# Designing a minibinder for a Symbiodiniaceae ABM domain protein

The target is an ABM domain-containing protein from Symbiodiniaceae.

Target sequence: MSAPVRVCASFNVRSTALPEFCEAAGNIVSHAGAEQQCRSFGIHRELGWLRQVSNEAQNLFMVVQEWESSTALEEHVRSPAAMEFDHQLKDGNMLASAPNLSLFGPDLSVADLRTLAAEARAGGDQDEISPVSDEAQSTLGYGGDQRGYMRATESRRPAAKERPARGSRSGPAWK

Starting binder: SAEIARLLFIMLGRFVPPGPYDGGVSREADERYWRRARAAAEVVRREDPSLEEQIRRLERAYEEYKRRRR

This is the structural model for those sequences.
């Protein structure tokens, strides 16, 4: 049985595309809010303190979504409404930079966080927390050119999920 | 896991990804996007052959992005 999944997506919107972005975003918010397996779908704009002292627009938006399961999210992503939203962003050249999208698991309780801290310390000397353990959403694959370098050797090594559970000390992997 | 990588790939890479962009901080955002999309694609290549064409399209788009970014 799949667990709930959360999406956090941020969009840096060009000022010239702001009206079109807002209409496209309103459409997808309305459609997603009607999907039975959607627990929440909202969009938020960065609070604009800098615009008061600068001519630069602060058009960063964050879409926060929660779905009953990964299957529910996949159905949404493949839906005509989600595909139309993606096409509108691309065809309208609406973004000033690539979007940032991440998937997160369920809320972590205080007890969960304490368990995670203890697990991180179990290496004894605290020299490794993976970017890269199974929960490191951005873990790298081989074809990624991921000089993201999660701790390669003398630096840090990546996390594949395969943290070959031996050696706990990595040098530095992710991996 | 592979399921999560597949979802991430679908969300990031099923379309021709945008860019390069010319906004002020766009290089860092663009590089993060491509790094993640390509990493997810590598996992998917092993786990879901039905997406091979989308992976090749992503790879061609990445080569074009590199040429434009210079």
């Amino acid at each position: 049985m799949s667990a709930p999944v959360r999406v956090c997506a941020s969009f840096n919107v060009r000022s010239t595309a702001l009206p079109e972005f807002c209409e496209a975003a309103g459409n997808i918010v309305s459609h997603a809010g009607a999907e039975q397996q959607c627990r929440s779908f909202g969009i938020h704009r960065e609070l604009g303190w800098l615009r008061q002292v600068s001519n630069e627009a602060q058009n960063l938006f964050m879409v926060v979504q929660e779905w009953e399961s990964s299957t529910a999210l996949e159905e949404h992503v493949r839906s005509p409404a989600a595909m139309e939203f993606d096409h509108q962003l691309k065809d309208g050249n609406m973004l000033a930079s690539a979007p940032n999208l991440s998937l997160f698991g369920p809320d972590l309780s205080v007890a969960d966080l304490r368990t995670l801290a203890a697990e991180a310390r179990a290496g004894g000397d605290q020299d490794e927390i993976s970017p890269v353990s199974d929960e490191a959403q951005s873990t790298l694959g081989y074809g990624g050119d991921q000089r993201g370098y999660m701790r390669a050797t003398e630096s840090r090594r990546p996390a594949a999920k395969e943290r070959p559970a031996r050696g706990s000390r990595s040098g530095p992997a992710w991996k | 896991s592979a399921e999560i990588a597949r979802l991430l790939f679908i969300m990031l890479g099923r379309f021709v990804p945008p860019g390069p962009y010319d906004g002020g901080v766009s290089r860092e955002a663009d590089e993060r996007y491509w790094r993640r999309a390509r990493a997810a694609a590598e996992v998917v290549r092993r786990e879901d052959p039905s997406l091979e064409e989308q992976i090749r399209r992503l790879e061609r788009a990445y080569e074009e992005y590199k040429r434009r970014r210079r």

Nothing here is measured in a lab: all structures and binding effects are computational predictions.

1. Do leucine in place of the binder's Glu3 and methionine in place of both Tyr33 and Arg36 improve predicted binding, or are they a liability? They're a serious liability. In the starting design, our first template, Glu3 in helix 1 hydrogen-bonds to target Ser70. In helix 2, Tyr33 rests on target Ala98 and Pro99, and Arg36 hydrogen-bonds to the Leu101 backbone. The variant has no reliable pose, perhaps because its greasy replacements cannot make those bonds.

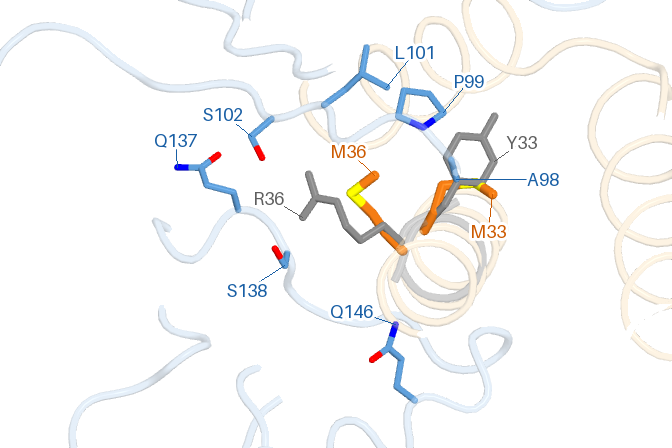
Methionines replace Arg36 and Tyr33 near target Ala98, Pro99 and Leu101, overlaid on the template's pose, with old side chains gray, new ones orange and target residues blue. Each close-up shows one of several predicted models, with close polar atoms joined by dashes; the text counts only contacts that most of the models share.

2. Should we expect arginine in place of Tyr21, lysine in place of Asp30 and leucine in place of Tyr33 to leave binding intact, or change it? Change it, much for the worse, the prediction says. From the binder's loop, Tyr21 lies along target residues Leu95 to Ala98, while Asp30 in helix 2 hydrogen-bonds to the Ala98 backbone. Again no dependable pose emerges. Removing both rings from this uncharged target loop may be the problem, though the charge reversal could also contribute.

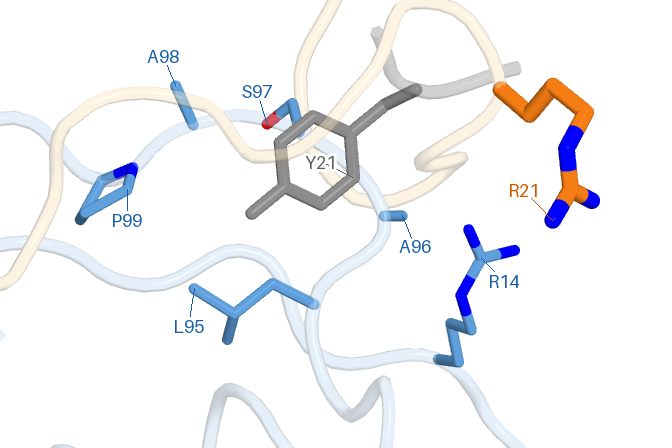
Arginine replaces Tyr21 beside target Leu95 to Pro99, overlaid on the template's pose.

3. With glutamate in place of Val25, alanine in place of Ser26 and lysine in place of Arg36, would the binder lose its modelled grip? No, its grip would tighten. All three sit in helix 2. Lys36 keeps the bond to the target's Leu101 backbone and adds hydrogen bonds to Asn100 and Ser102, a plausible source of the gain. Glu25 makes no lasting contact, and Ala26 only grazes Ser97, where serine used to pack. The pose shifts, costing Asp30 its backbone bond and Asp22 its salt bridge to the target's Arg14. This becomes the template.

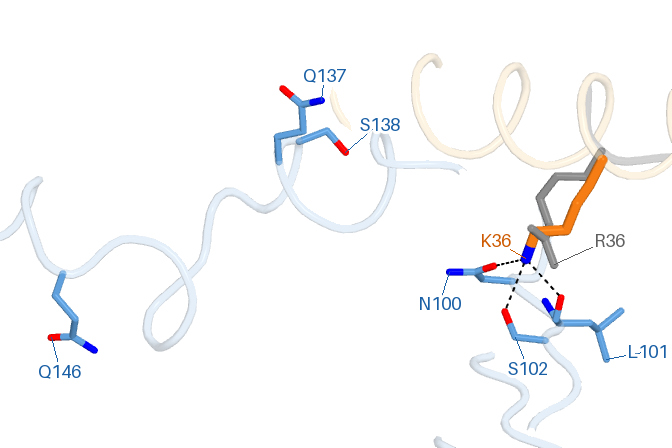
Lysine replaces Arg36 beside target Asn100, Leu101 and Ser102.

4. Does predicted binding get worse or better with phenylalanine in place of both Met11 and the binder's Arg14, plus glycine in place of Val16? Much worse, most likely. In helix 1, Phe11 keeps methionine's contacts with target Val7, Val77 and Leu101. Phe14 also packs, but gives up arginine's salt bridge to Asp86 and hydrogen bond to the Val77 backbone, and the pose moves. Loop position 16 only brushes target Lys90 either way. Hydrophobic packing seems a poor trade for those polar bonds.

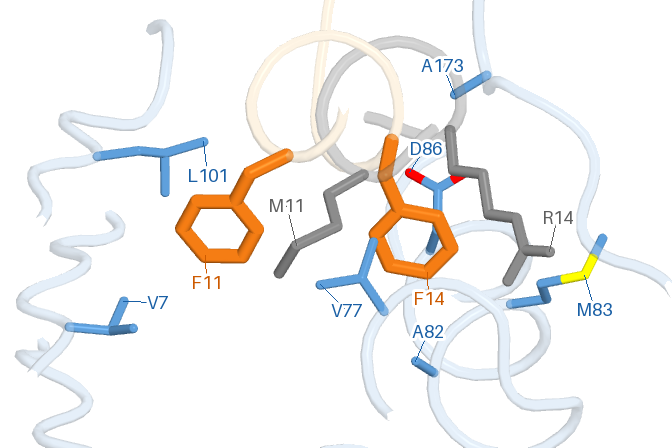
Phenylalanines replace binder Arg14 and Met11 near target Val7, Val77, Asp86 and Leu101.

5. If you tried glutamate in place of Asp30 and phenylalanine in place of Tyr33, what would you anticipate for binding? An improvement is predicted. Position 30 still only skims target Ala98, and Phe33 sits on Ala98 and Pro99 as tyrosine did, suggesting that the hydroxyl is dispensable. The contacts don't explain the gain, but both mutations join the template.

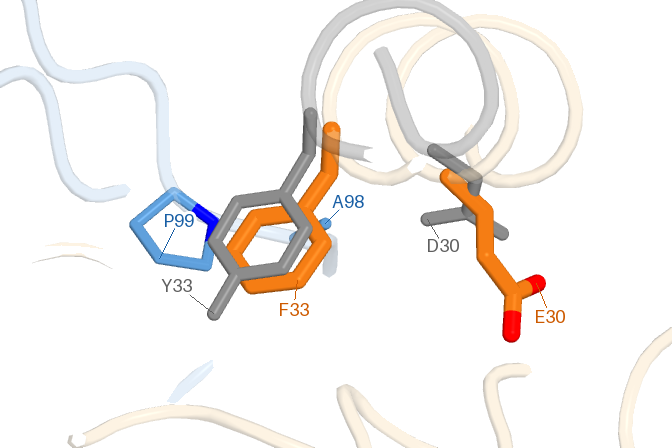
Phenylalanine replaces Tyr33 and glutamate replaces Asp30 near target Ala98 and Pro99.

6. Do leucine in place of the binder's Arg14 and tyrosine in place of Phe33 bring stronger predicted binding than the template's? No, it weakens sharply. Leu14 hardly reaches target Val77 and Arg78, and the Asp86 salt bridge and Val77 backbone bond disappear. Tyr33 keeps the same partners and has served in earlier templates, so suspicion falls mainly on losing the arginine.

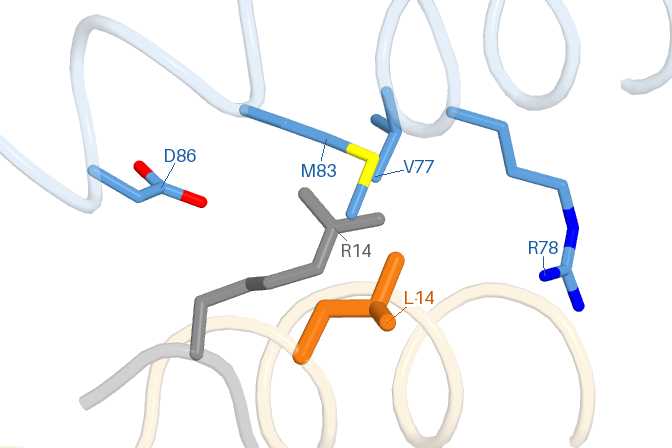
Leucine replaces binder Arg14 near target Val77, Arg78 and Asp86.

7. Do tyrosine in place of Arg32 and serine in place of Phe33 help modelled binding, or hurt it? They hurt it badly. In the template, these helix 2 neighbors cover target Asn100 and the Ala98–Pro99 pair, respectively. The variant cannot be placed with confidence. Serine is probably too small to stand in for a ring, though Tyr32 may share the blame.

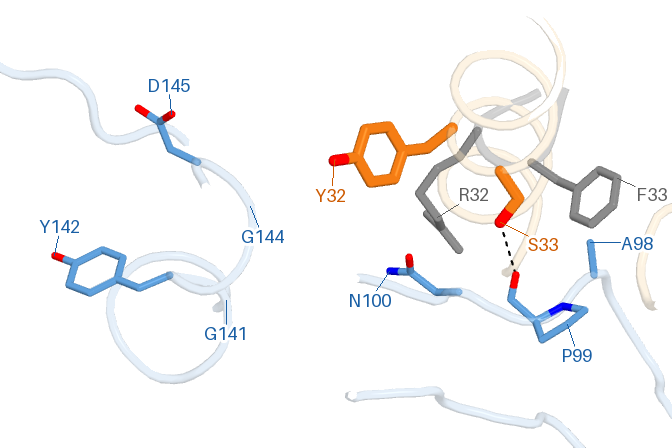
Tyrosine replaces Arg32 and serine replaces Phe33 near target Ala98, Pro99 and Asn100.

8. Should we expect glutamate in place of Asp22 and phenylalanine in place of Trp34 to preserve binding, or alter it? Alter it, for the better, according to the prediction. Neither position 22 in the loop nor position 34 in helix 2 touches the target consistently, before or after, so the contacts offer no explanation. Both mutations are carried into the new template.

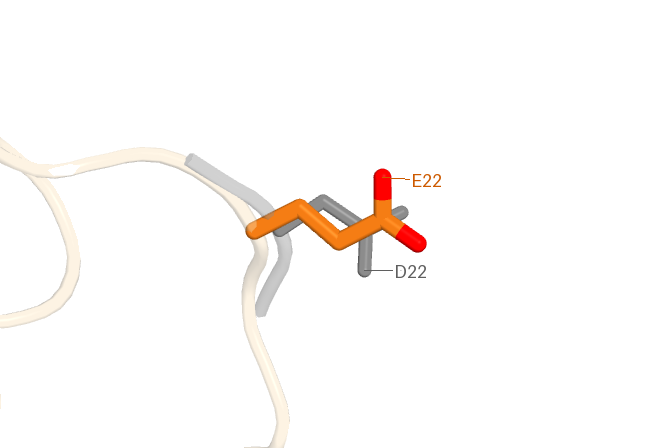
Glutamate replaces Asp22, with no target residue near enough to draw.

9. Would the computed grip slip with alanine in place of Arg6, asparagine in place of the binder's Arg14 and arginine in place of Tyr21? Yes, it would loosen greatly. In helix 1, Arg6 pairs with target Glu74 and Arg14 with Asp86, while Tyr21 covers the loop from Leu95 to Ala98. The variant finds no trustworthy pose. With all three replaced together, their individual costs are unknown.

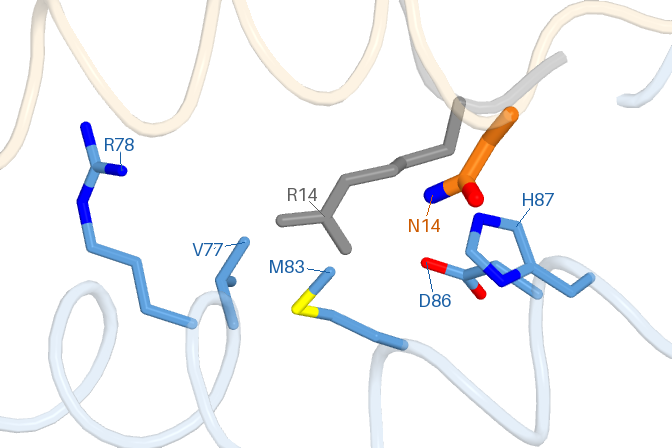
Asparagine replaces binder Arg14 near target Val77, Met83 and Asp86, overlaid on the template's pose.

10. Is modelled binding worse or better with phenylalanine in place of Leu12, isoleucine in place of Tyr21 and tyrosine in place of Arg32? Far worse, most likely. Phe12 in helix 1 still meets target Leu101, and Tyr32 still meets Asn100. But Ile21 lets go of the target loop, and Met11 loses Val7 and Leu101, despite new packing elsewhere. A short, branched side chain apparently cannot span the surface that Tyr21 covers.

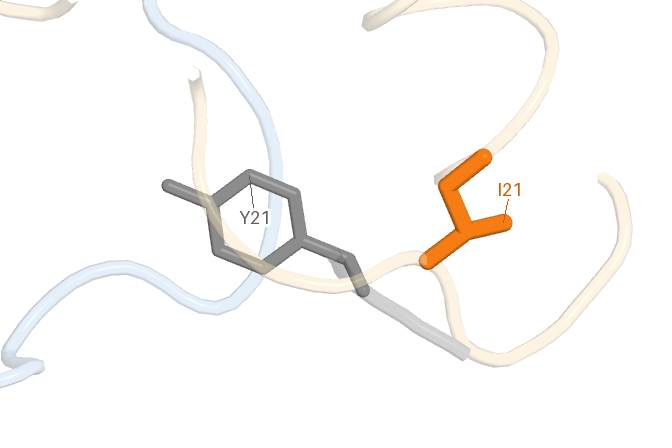
Isoleucine replaces Tyr21, with the old binder overlaid on the new pose and no target residue near enough to draw.

11. What would you anticipate for binding from alanine in place of Arg6 and phenylalanine in place of Leu12? A steep predicted decline. The template's Arg6 forms a salt bridge with target Glu74, and Leu12 leans on Leu101, but this variant has no convincing pose. Alanine cannot pair with an acid, and the ring may crowd the target's strand. Either could be responsible.

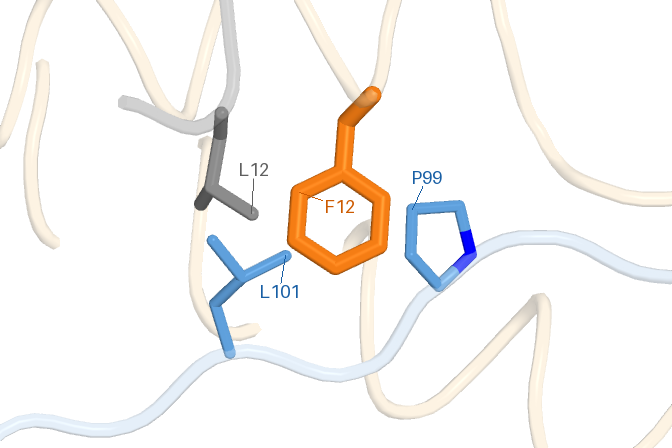
Phenylalanine replaces Leu12 near target Pro99 and Leu101, overlaid on the template's pose.

12. Do tyrosines in place of Leu8 and Ala29 strengthen predicted binding over the template's? No, it weakens. In helix 1, Tyr8 extends leucine's contact with target Leu101 to Ser102 and Leu103, hydrogen-bonding to the Leu103 backbone. In helix 2, Tyr29 presses on Ser97 and Ala98, which alanine only grazed. Yet Ile4 loses Leu103, Leu12 loses Leu101, and Lys36 loses its bond to Asn100. The added bulk seems to displace useful contacts.

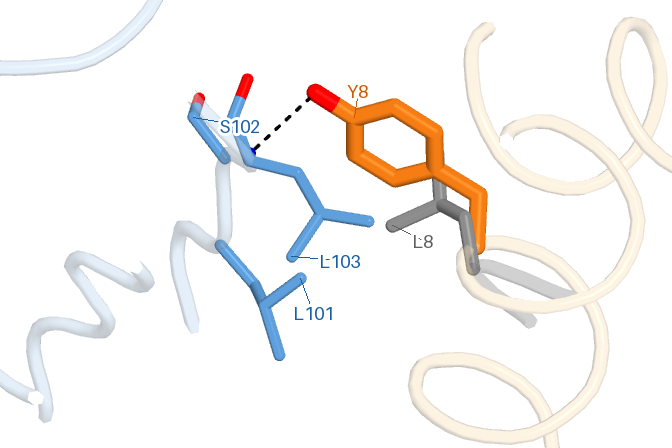
Tyrosine replaces Leu8 beside target Leu101, Ser102 and Leu103.

13. Are methionine in place of Arg6 and serine in place of Ala29 an asset for modelled binding, or a liability? A major liability. Met6 only brushes target Glu74, and position 29 stays peripheral. The pose shifts, pulling Phe15 off target Phe11 and Leu95, and Phe33 off Pro99. Methionine has length but no charge, which suggests that the salt bridge helps hold helix 1 in position.

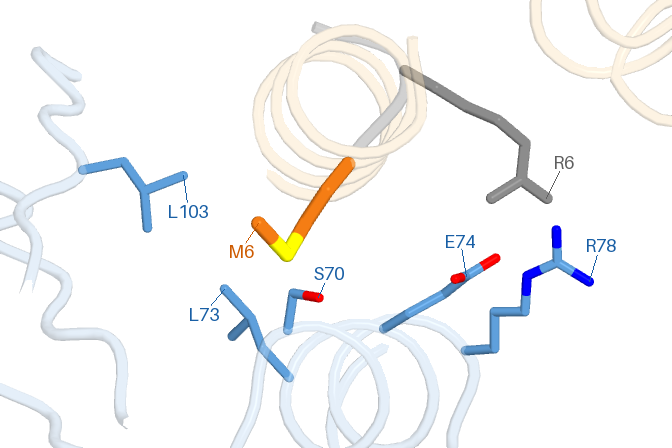
Methionine replaces Arg6 near target Ser70, Glu74 and Arg78.

14. Should glutamate in place of Met11 and valine in place of Pro17 leave binding intact, or change it? Change it, much for the worse, in the model. Glu11 keeps target Val77 and Leu101 but loses Val7 and Leu103. In the binder's loop, Val17 gives up proline's faint touch on Lys90. Putting a charge among hydrophobic side chains is the likelier cost, although losing proline's stiffness could also matter.

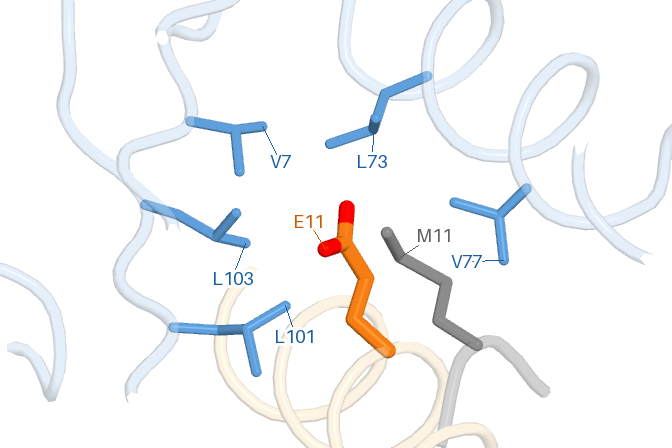
Glutamate replaces Met11 among target Val7, Val77, Leu101 and Leu103.

15. With glutamate in place of Arg6 and tyrosine in place of Arg32, would the predicted grip weaken? Yes, it would loosen considerably. No reliable pose remains. Arg6 sits near both Glu74 and Arg78 on the target, so an acid might have suited Arg78, but it would also repel Glu74. The outcome fits Glu74 being the more important partner, though Tyr32, replacing the arginine that rests on Asn100, clouds that reading.

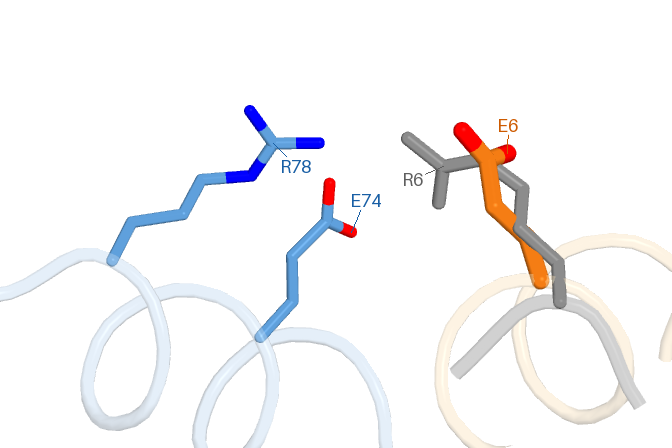
Glutamate replaces Arg6 near target Glu74 and Arg78.

The best overall is design 8, which carries Glu22, Glu25, Ala26, Glu30, Phe33, Phe34 and Lys36. It is predicted to bind far better than the start, and its interface is modelled with confidence.

Final binder: SAEIARLLFIMLGRFVPPGPYEGGEAREAEERFFRKARAAAEVVRREDPSLEEQIRRLERAYEEYKRRRR

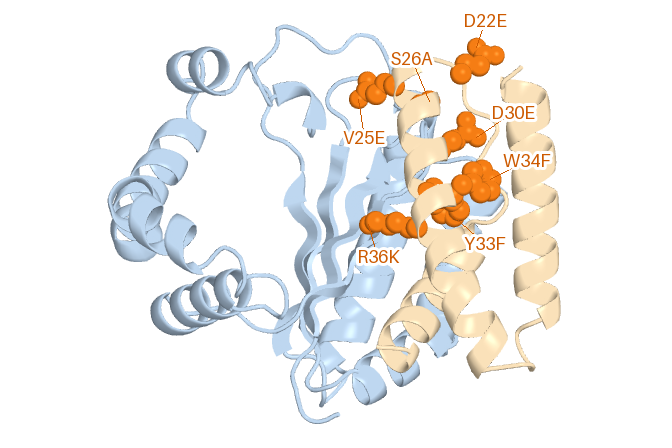
The final complex, with the target pale blue, the binder pale orange and side chains that differ from the start as orange spheres.

So what does this target want? Mutations always came in groups, so preferences at single positions remain inferences. In helix 1, the predictions favor a hydrophobic face: Ile4, Leu8, Met11 and Leu12 against the target's Val7, Val77, Leu101 and Leu103, with Phe15 against its Phe11, Leu89, Leu95 and Pro99. Alongside, the binder's Arg6 and Arg14 pair with Glu74 and Asp86, while Glu3 and Leu7 meet Ser70.

Along the target's Leu95–Pro99 loop, the predictions favor aromatic rings, namely Tyr21 and Phe33. On the strand that follows, they favor Arg32 against Asn100 and a hydrogen-bond donor, Lys36, reaching Asn100, Ser102 and the Leu101 backbone. They count against removing the arginines at binder positions 6, 14 or 32, giving up either ring, placing an acid at 11, or adding aromatic bulk at 8, 11, 12 or 29.